The target is FtsE, a cell division ATP-binding protein from Pseudomonadota: MDGTMVRFHNVSLRYATGFEALHNISFHIKPGQFIFLTGHSGAGKTSILKLIYQAETPSEGAILLNNRNIEHLPHKQLPALRRGIGVIFQDYKLLYDRTVYENVALAMEVAGQPTDKIEIQVERTLEYVGLKERMFHNPIALSGGEQQRVAIARAIVNRPPLVIADEPTGNLDKAMGQRIMGLFQSLHQQGTTIIVVTHDVEMAQQMGHPIIIMEDGQILTTLEGRP

The starting design is an 83-residue minibinder: GKSYEELLRELLEEVSLLYETFLLSDDPEDIDEFQRRTEEALEEFRRNAFGLEPERAAREYEFIEGTYRDFMEHVRFERRRKQ

Modelled complex:
Amino acid sequence: MDGTMVRFHNVSLRYATGFEALHNISFHIKPGQFIFLTGHSGAGKTSILKLIYQAETPSEGAILLNNRNIEHLPHKQLPALRRGIGVIFQDYKLLYDRTVYENVALAMEVAGQPTDKIEIQVERTLEYVGLKERMFHNPIALSGGEQQRVAIARAIVNRPPLVIADEPTGNLDKAMGQRIMGLFQSLHQQGTTIIVVTHDVEMAQQMGHPIIIMEDGQILTTLEGRP
Amino acid sequence: GKSYEELLRELLEEVSLLYETFLLSDDPEDIDEFQRRTEEALEEFRRNAFGLEPERAAREYEFIEGTYRDFMEHVRFERRRKQ
């Protein structure tokens, strides 16, 4: 029986300004899928991500995360659901007054993990993204590609079942962008559900995963992935 | 009452939510709301958990409260740096 990692049922979103960012959106992402979400600036892509990680609440419709309808969950259960989502931003959102290690460790510290587990897991995760030798550097000393790999390490250190990324290669050259996408592909191959927002349709098509194309707050079409 | 594990879980959940709100929201009022919620959870833990498991509560409160305060110092630093 196929489950649900993310499902939107007739979801609309209107901001307090009166702008309707999403118009009756429906789609379904199963556990373990890798999906691209594309479209022009203003098409609603970021609004979909904000609804998934619960920075916004739908004006109409329903959203399910990991088979749970989030509208009916007590507020006290939302943090557990959010901990199952790793988030990567185009602008990294790193803490520049602390080291690479400390940036990644914080995600485990706020989850209440013991110090010895944190040390082991942070080192393993930084090695996975190729930054073990940079562990005690300040992120300001890193290239954009290195900073994005710190942000990826931060997002995955707690082993979330879902990873979402908002334009993760938008500030990177093509070669580094390909390396970042290779990390997402590796996570996908390990069973992680991946959603990547990007305007780079050619890159998305070359990777062979399904692409949801948005326009003006609606799903225009979905391109099937290659077998 | 709540068990020690319930008090601990609820406190950690509020700290996680504050951290996630800082990452995910651009609205400083959201962060202020979750800061207040986290401080309330810290106080509830301090008042109730120490009577249940005093030595464990002392160690865990020190760690979690320290993590919270260090994080809030960085939140305030980032707010001033941006504007």

The binder's first helix lies along target residues Lys76, Pro79, Arg82 and Arg83 and reaches target Tyr53, Phe89, Leu106 and Val110. Its third helix meets the target around Asp97 and Glu109. All structures and outcomes here come from computation, and none from experiment. Every mutation is in the binder.

Judge the L24D variant: does predicted binding to the target drop?

Result: Yes, it drops, and the starting design stays. In the first helix, binder Leu24 rests against target Tyr53, Val87 and Phe89. The variant cannot be placed reliably, so lost hydrophobic packing is only a possible reason in this background.

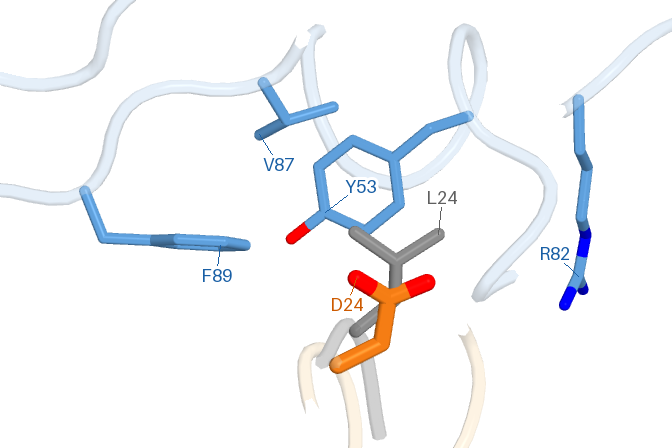
L24D near target Tyr53, Arg82, Val87 and Phe89, with the old side chain gray, the new one orange and target residues blue. Each close-up shows one of several predicted models, with close polar atoms joined by dashes; the discussion ignores those that don't recur across predictions.

For predicted binding, is E20D+D70K an upgrade or a downgrade?

Result: An upgrade, and both mutations carry forward. Binder Asp20 lies against target Arg82, as glutamate did. In the third helix, Asp70 only grazed target Arg98, whereas Lys70 makes a backbone hydrogen bond to it and a salt bridge to target Glu102. The charge reversal plausibly helps, but neither mutation is tested alone.

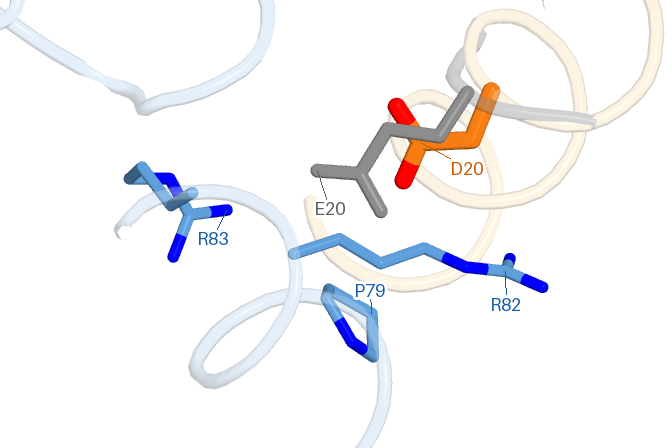
E20D near target Pro79, Arg82 and Arg83.

Is D32R+H74R predicted to be a stronger binder than the best design so far, or a weaker one?

Result: A much weaker one, and it is discarded. Binder Asp32, in the second helix, has no lasting target contact, while His74, in the third, sits against target Leu95 and Asp97. The variant yields no dependable complex, leaving the responsible mutation unknown.

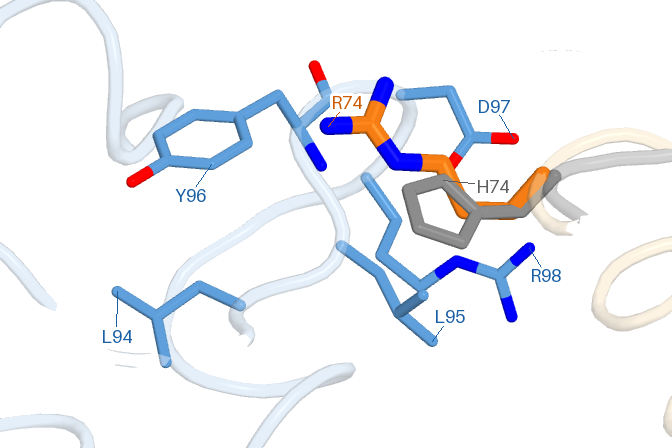
H74R near target Leu95, Tyr96, Asp97 and Arg98.

Judge Y19W: does modelled binding drop?

Result: Yes, it drops, so Tyr19 stays. This first-helix tyrosine covers target Leu106 and Val110. Tryptophan keeps the former but trades the latter for target Leu95 and Arg154, suggesting that the larger ring fits this patch less well.

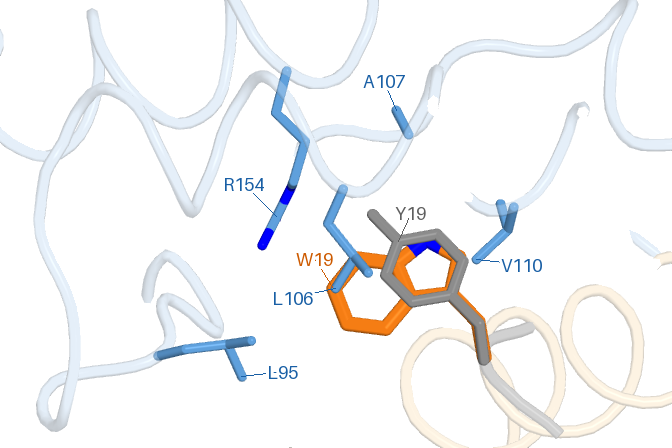
Y19W near target Leu95, Leu106, Val110 and Arg154.

For computed binding, is E13D an upgrade or a downgrade?

Result: An upgrade, and it is kept. Both acids at this first-helix position lean on target Pro79. Aspartate carries the same charge on a shorter side chain, but the contacts do not explain the gain.

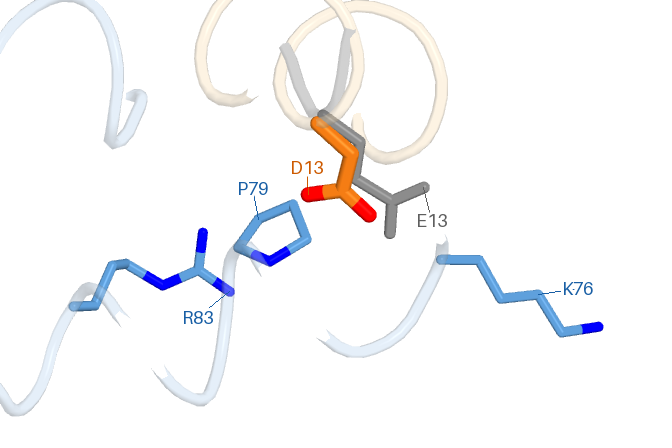
E13D near target Lys76, Pro79 and Arg83.

Which prediction describes D20E+K70Q: stronger binding than the best design so far, or weaker?

Result: Weaker, and neither mutation is kept. Either acid at binder position 20 pairs with target Arg82. Binder Gln70 retains the backbone hydrogen bond to target Arg98 but, being neutral, loses the salt bridge to target Glu102. That may be the cost, although binder Ser16 also leaves target Pro79.

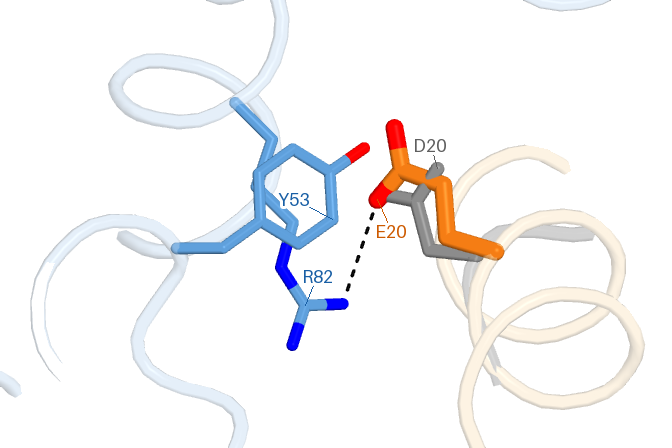
D20E near target Tyr53 and Arg82.

Judge L12N+H74L: does predicted binding drop?

Result: Yes, steeply, and the pair is set aside. Binder Leu12 rests on target Gly112, which the polar Asn12 only brushes. Binder Leu74 still meets target Leu95 but exchanges target Asp97 for Arg98. Binder Ser16 also loses its hydrogen bond to the target's Val110 backbone, and binder Leu23 leaves target Phe89. Either mutation could be responsible.

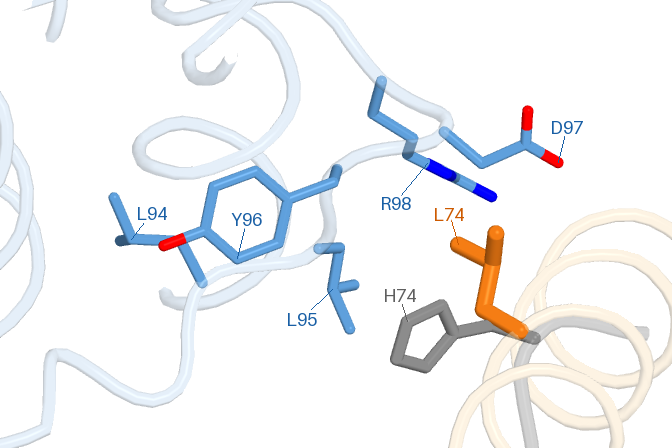
H74L near target Leu95, Asp97 and Arg98.

For modelled binding, is F71D an upgrade or a downgrade?

Result: A large downgrade, so Phe71 stays. Its ring, on the third helix, lightly touches target Arg98 and Leu106. Aspartate gains a salt bridge to that arginine, but binder Ser16 loses its contacts with target Pro79 and Val110. The ring may help seat the helices in a way a charge pair cannot.

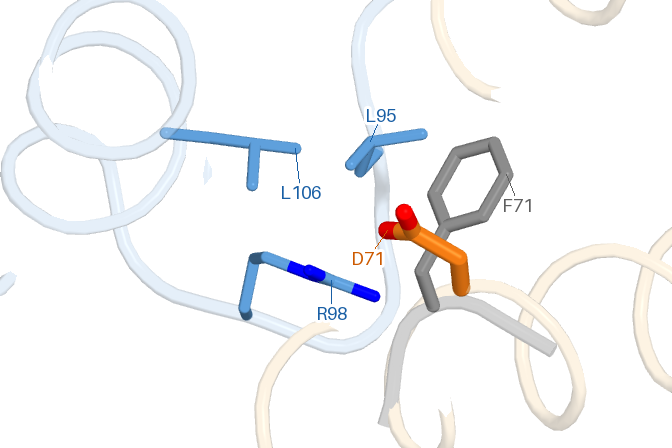
F71D near target Leu95, Arg98 and Leu106.

Is F63H expected to bind more strongly than the best design so far, or more weakly?

Result: Neither; it is predicted to bind equivalently and is not adopted. In the third helix, Phe63 lies against target Glu109, which histidine merely skims, while binder Lys70 gains packing against target Arg98. The phenyl ring's contact appears dispensable.

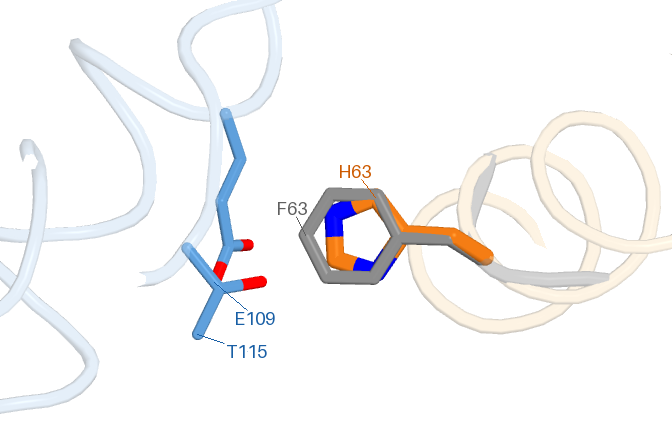
F63H near target Glu109 and Thr115.

Judge D13E+L24D: does computed binding drop?

Result: No, it holds steady, and the best design so far stands. Binder Glu13 gives up target Pro79 and only grazes target Arg83. Binder Asp24 keeps target Tyr53, loses target Phe89 and forms a salt bridge with target Arg82, while binder Asp20 loses its own. Since E13D helped alone, L24D may be offsetting its reversal here.

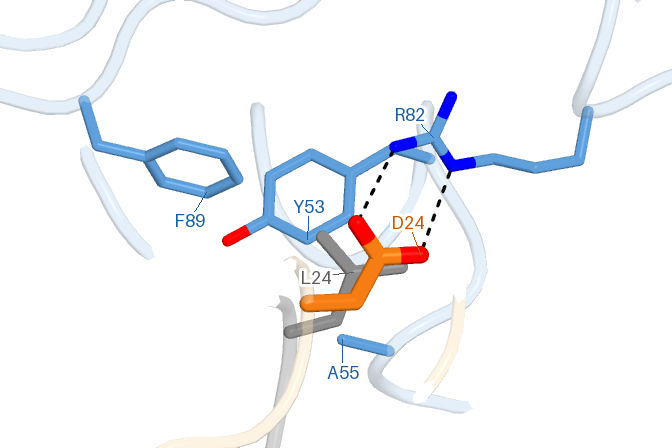
L24D near target Tyr53, Ala55, Arg82 and Phe89.

For predicted binding, is L17I+Y19H an upgrade or a downgrade?

Result: A downgrade, and both are left behind. Binder Ile17 keeps target Pro79 but shifts from target Leu78 to His75. Binder His19 holds target Leu106 and loses target Val110, as tryptophan did. That shared loss suggests tyrosine's reach matters, although L17I may contribute.

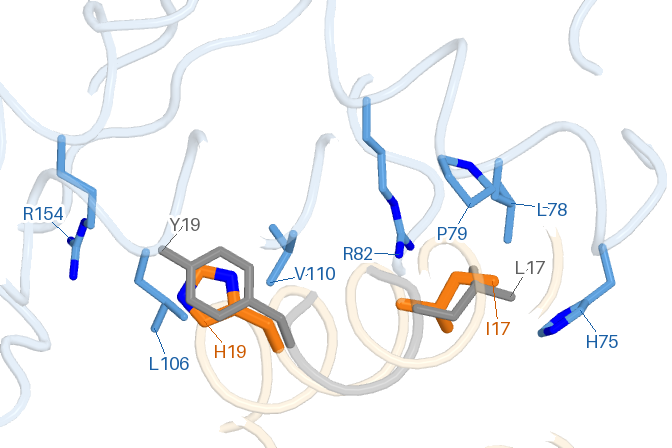
L17I+Y19H near target His75, Leu78, Pro79, Leu106 and Val110.

Which prediction describes F63R: a stronger binder than the best design so far, or a weaker one?

Result: A stronger binder, and Arg63 carries forward. The ring's packing against target Glu109 gives way to light contacts with target Glu109, Gly112, Gln113 and Thr115. A long, positive side chain may suit this acidic and polar edge, though such faint contacts leave the reason uncertain.

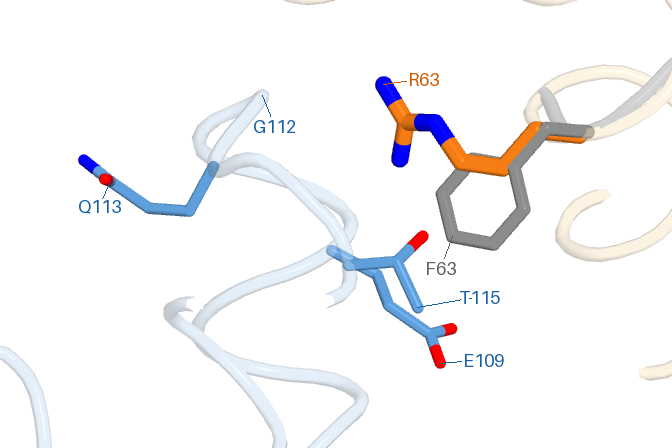
F63R near target Glu109, Gly112, Gln113 and Thr115.

Judge D26T+K70Y: does modelled binding drop?

Result: Yes, it drops, and neither is retained. Binder loop position 26 has no persistent target contact before or after. Binder Tyr70 lies against target Arg98 and hydrogen bonds to it and to target Glu102, but lysine's salt bridge is gone. As with K70Q, this hints that positive charge matters, though both come with a second mutation.

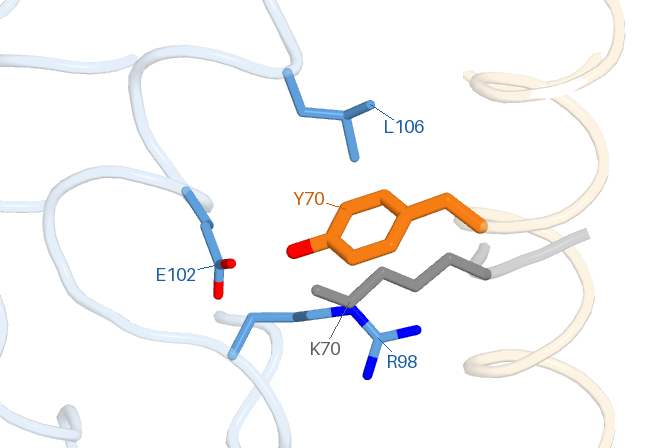
K70Y near target Arg98, Glu102 and Leu106.

For computed binding, is L12R+L24D an upgrade or a downgrade?

Result: An upgrade, and both are kept. Binder Arg12 preserves leucine's packing against target Gly112. Binder Asp24 stays on target Tyr53 and trades target Phe89 for a salt bridge with target Arg82. Binder Leu23 and Asp26 gain, respectively, a backbone hydrogen bond and a salt bridge to target Lys93. Neither mutation earns sole credit, and since L24D hurt the starting design, its effect seems to depend on the surrounding sequence.

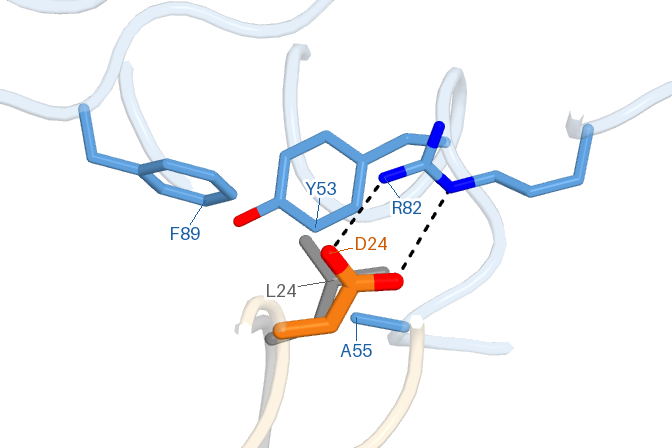
L24D beside target Tyr53, Ala55, Arg82 and Phe89.

Is F22M predicted to be a stronger binder than the best design so far, or a weaker one?

Result: A stronger binder, and it is adopted. First-helix Phe22 has no stable target contact, while methionine just reaches target Leu95. Binder Leu23 settles against target Arg154 and binder Asp24 against target Phe89, though other contacts fade, including binder Tyr19 with target Leu106. The flexible side chain may let the helix reseat.

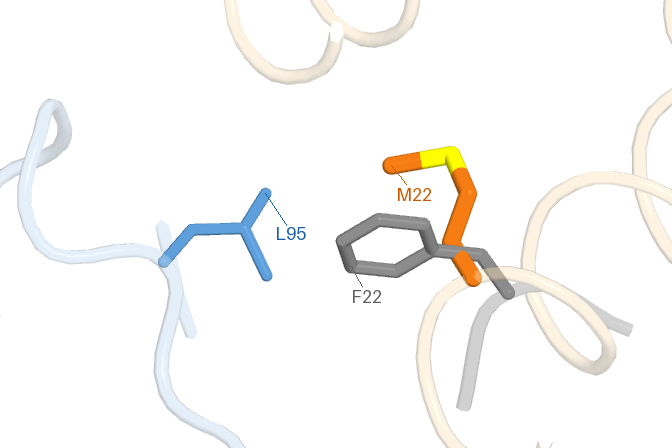
F22M near target Leu95.

Judge V15I: does predicted binding drop?

Result: No, it holds steady, and Val15 stays. Both side chains at this first-helix position only skim target Val110, so the extra carbon apparently adds little.

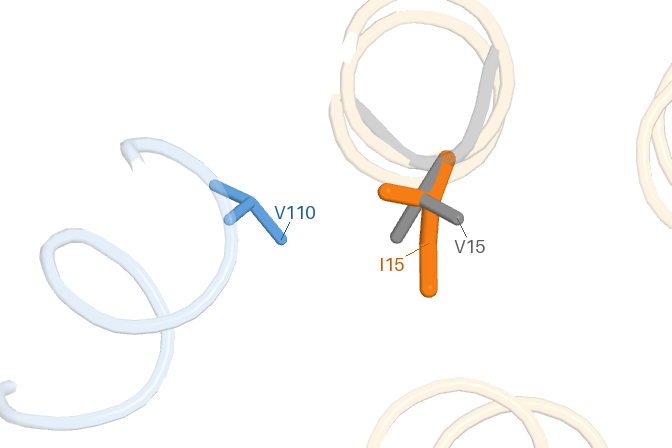
V15I near target Val110.

The best design overall carries L12R+E13D+E20D+F22M+L24D+F63R+D70K and is predicted to bind far better than the start, with a confidently modelled interface: GKSYEELLRELRDEVSLLYDTMLDSDDPEDIDEFQRRTEEALEEFRRNAFGLEPERAAREYERIEGTYRKFMEHVRFERRRKQ

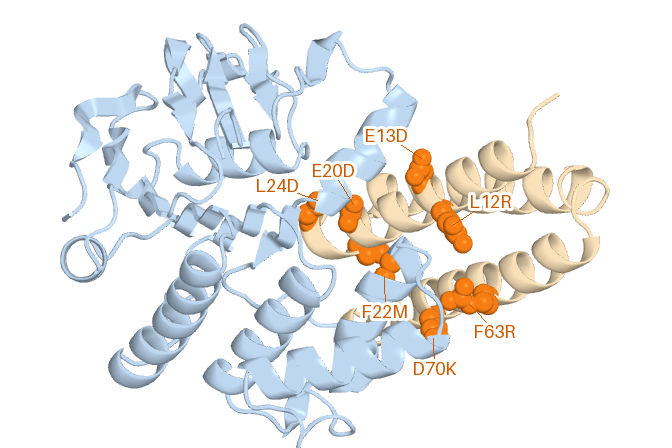
The whole final complex, with the target pale blue, the binder pale orange and side chains that differ from the start as orange spheres.

The predictions favor a binder whose first helix and following loop offer short acids to the target's basic residues: Asp13 to target Arg83, Asp20 and Asp24 to target Arg82, and Asp26 to target Lys93. Asp24 is favored only alongside other mutations. The same helix does best with tyrosine at 19 over target Val110, methionine at 22, and a side chain at 12 that packs against target Gly112.

On the third helix, the predictions favor positive side chains at 63 and 70 near target Glu102 and Glu109, phenylalanine at 71 against target Leu106 and Val110, and histidine at 74 against target Leu95 and Asp97. They argue against aspartate at binder position 71 and tryptophan at 19. On the less certain evidence of paired mutations, they also disfavor asparagine at 12, histidine at 19, a neutral residue at 70, and arginine or leucine at 74.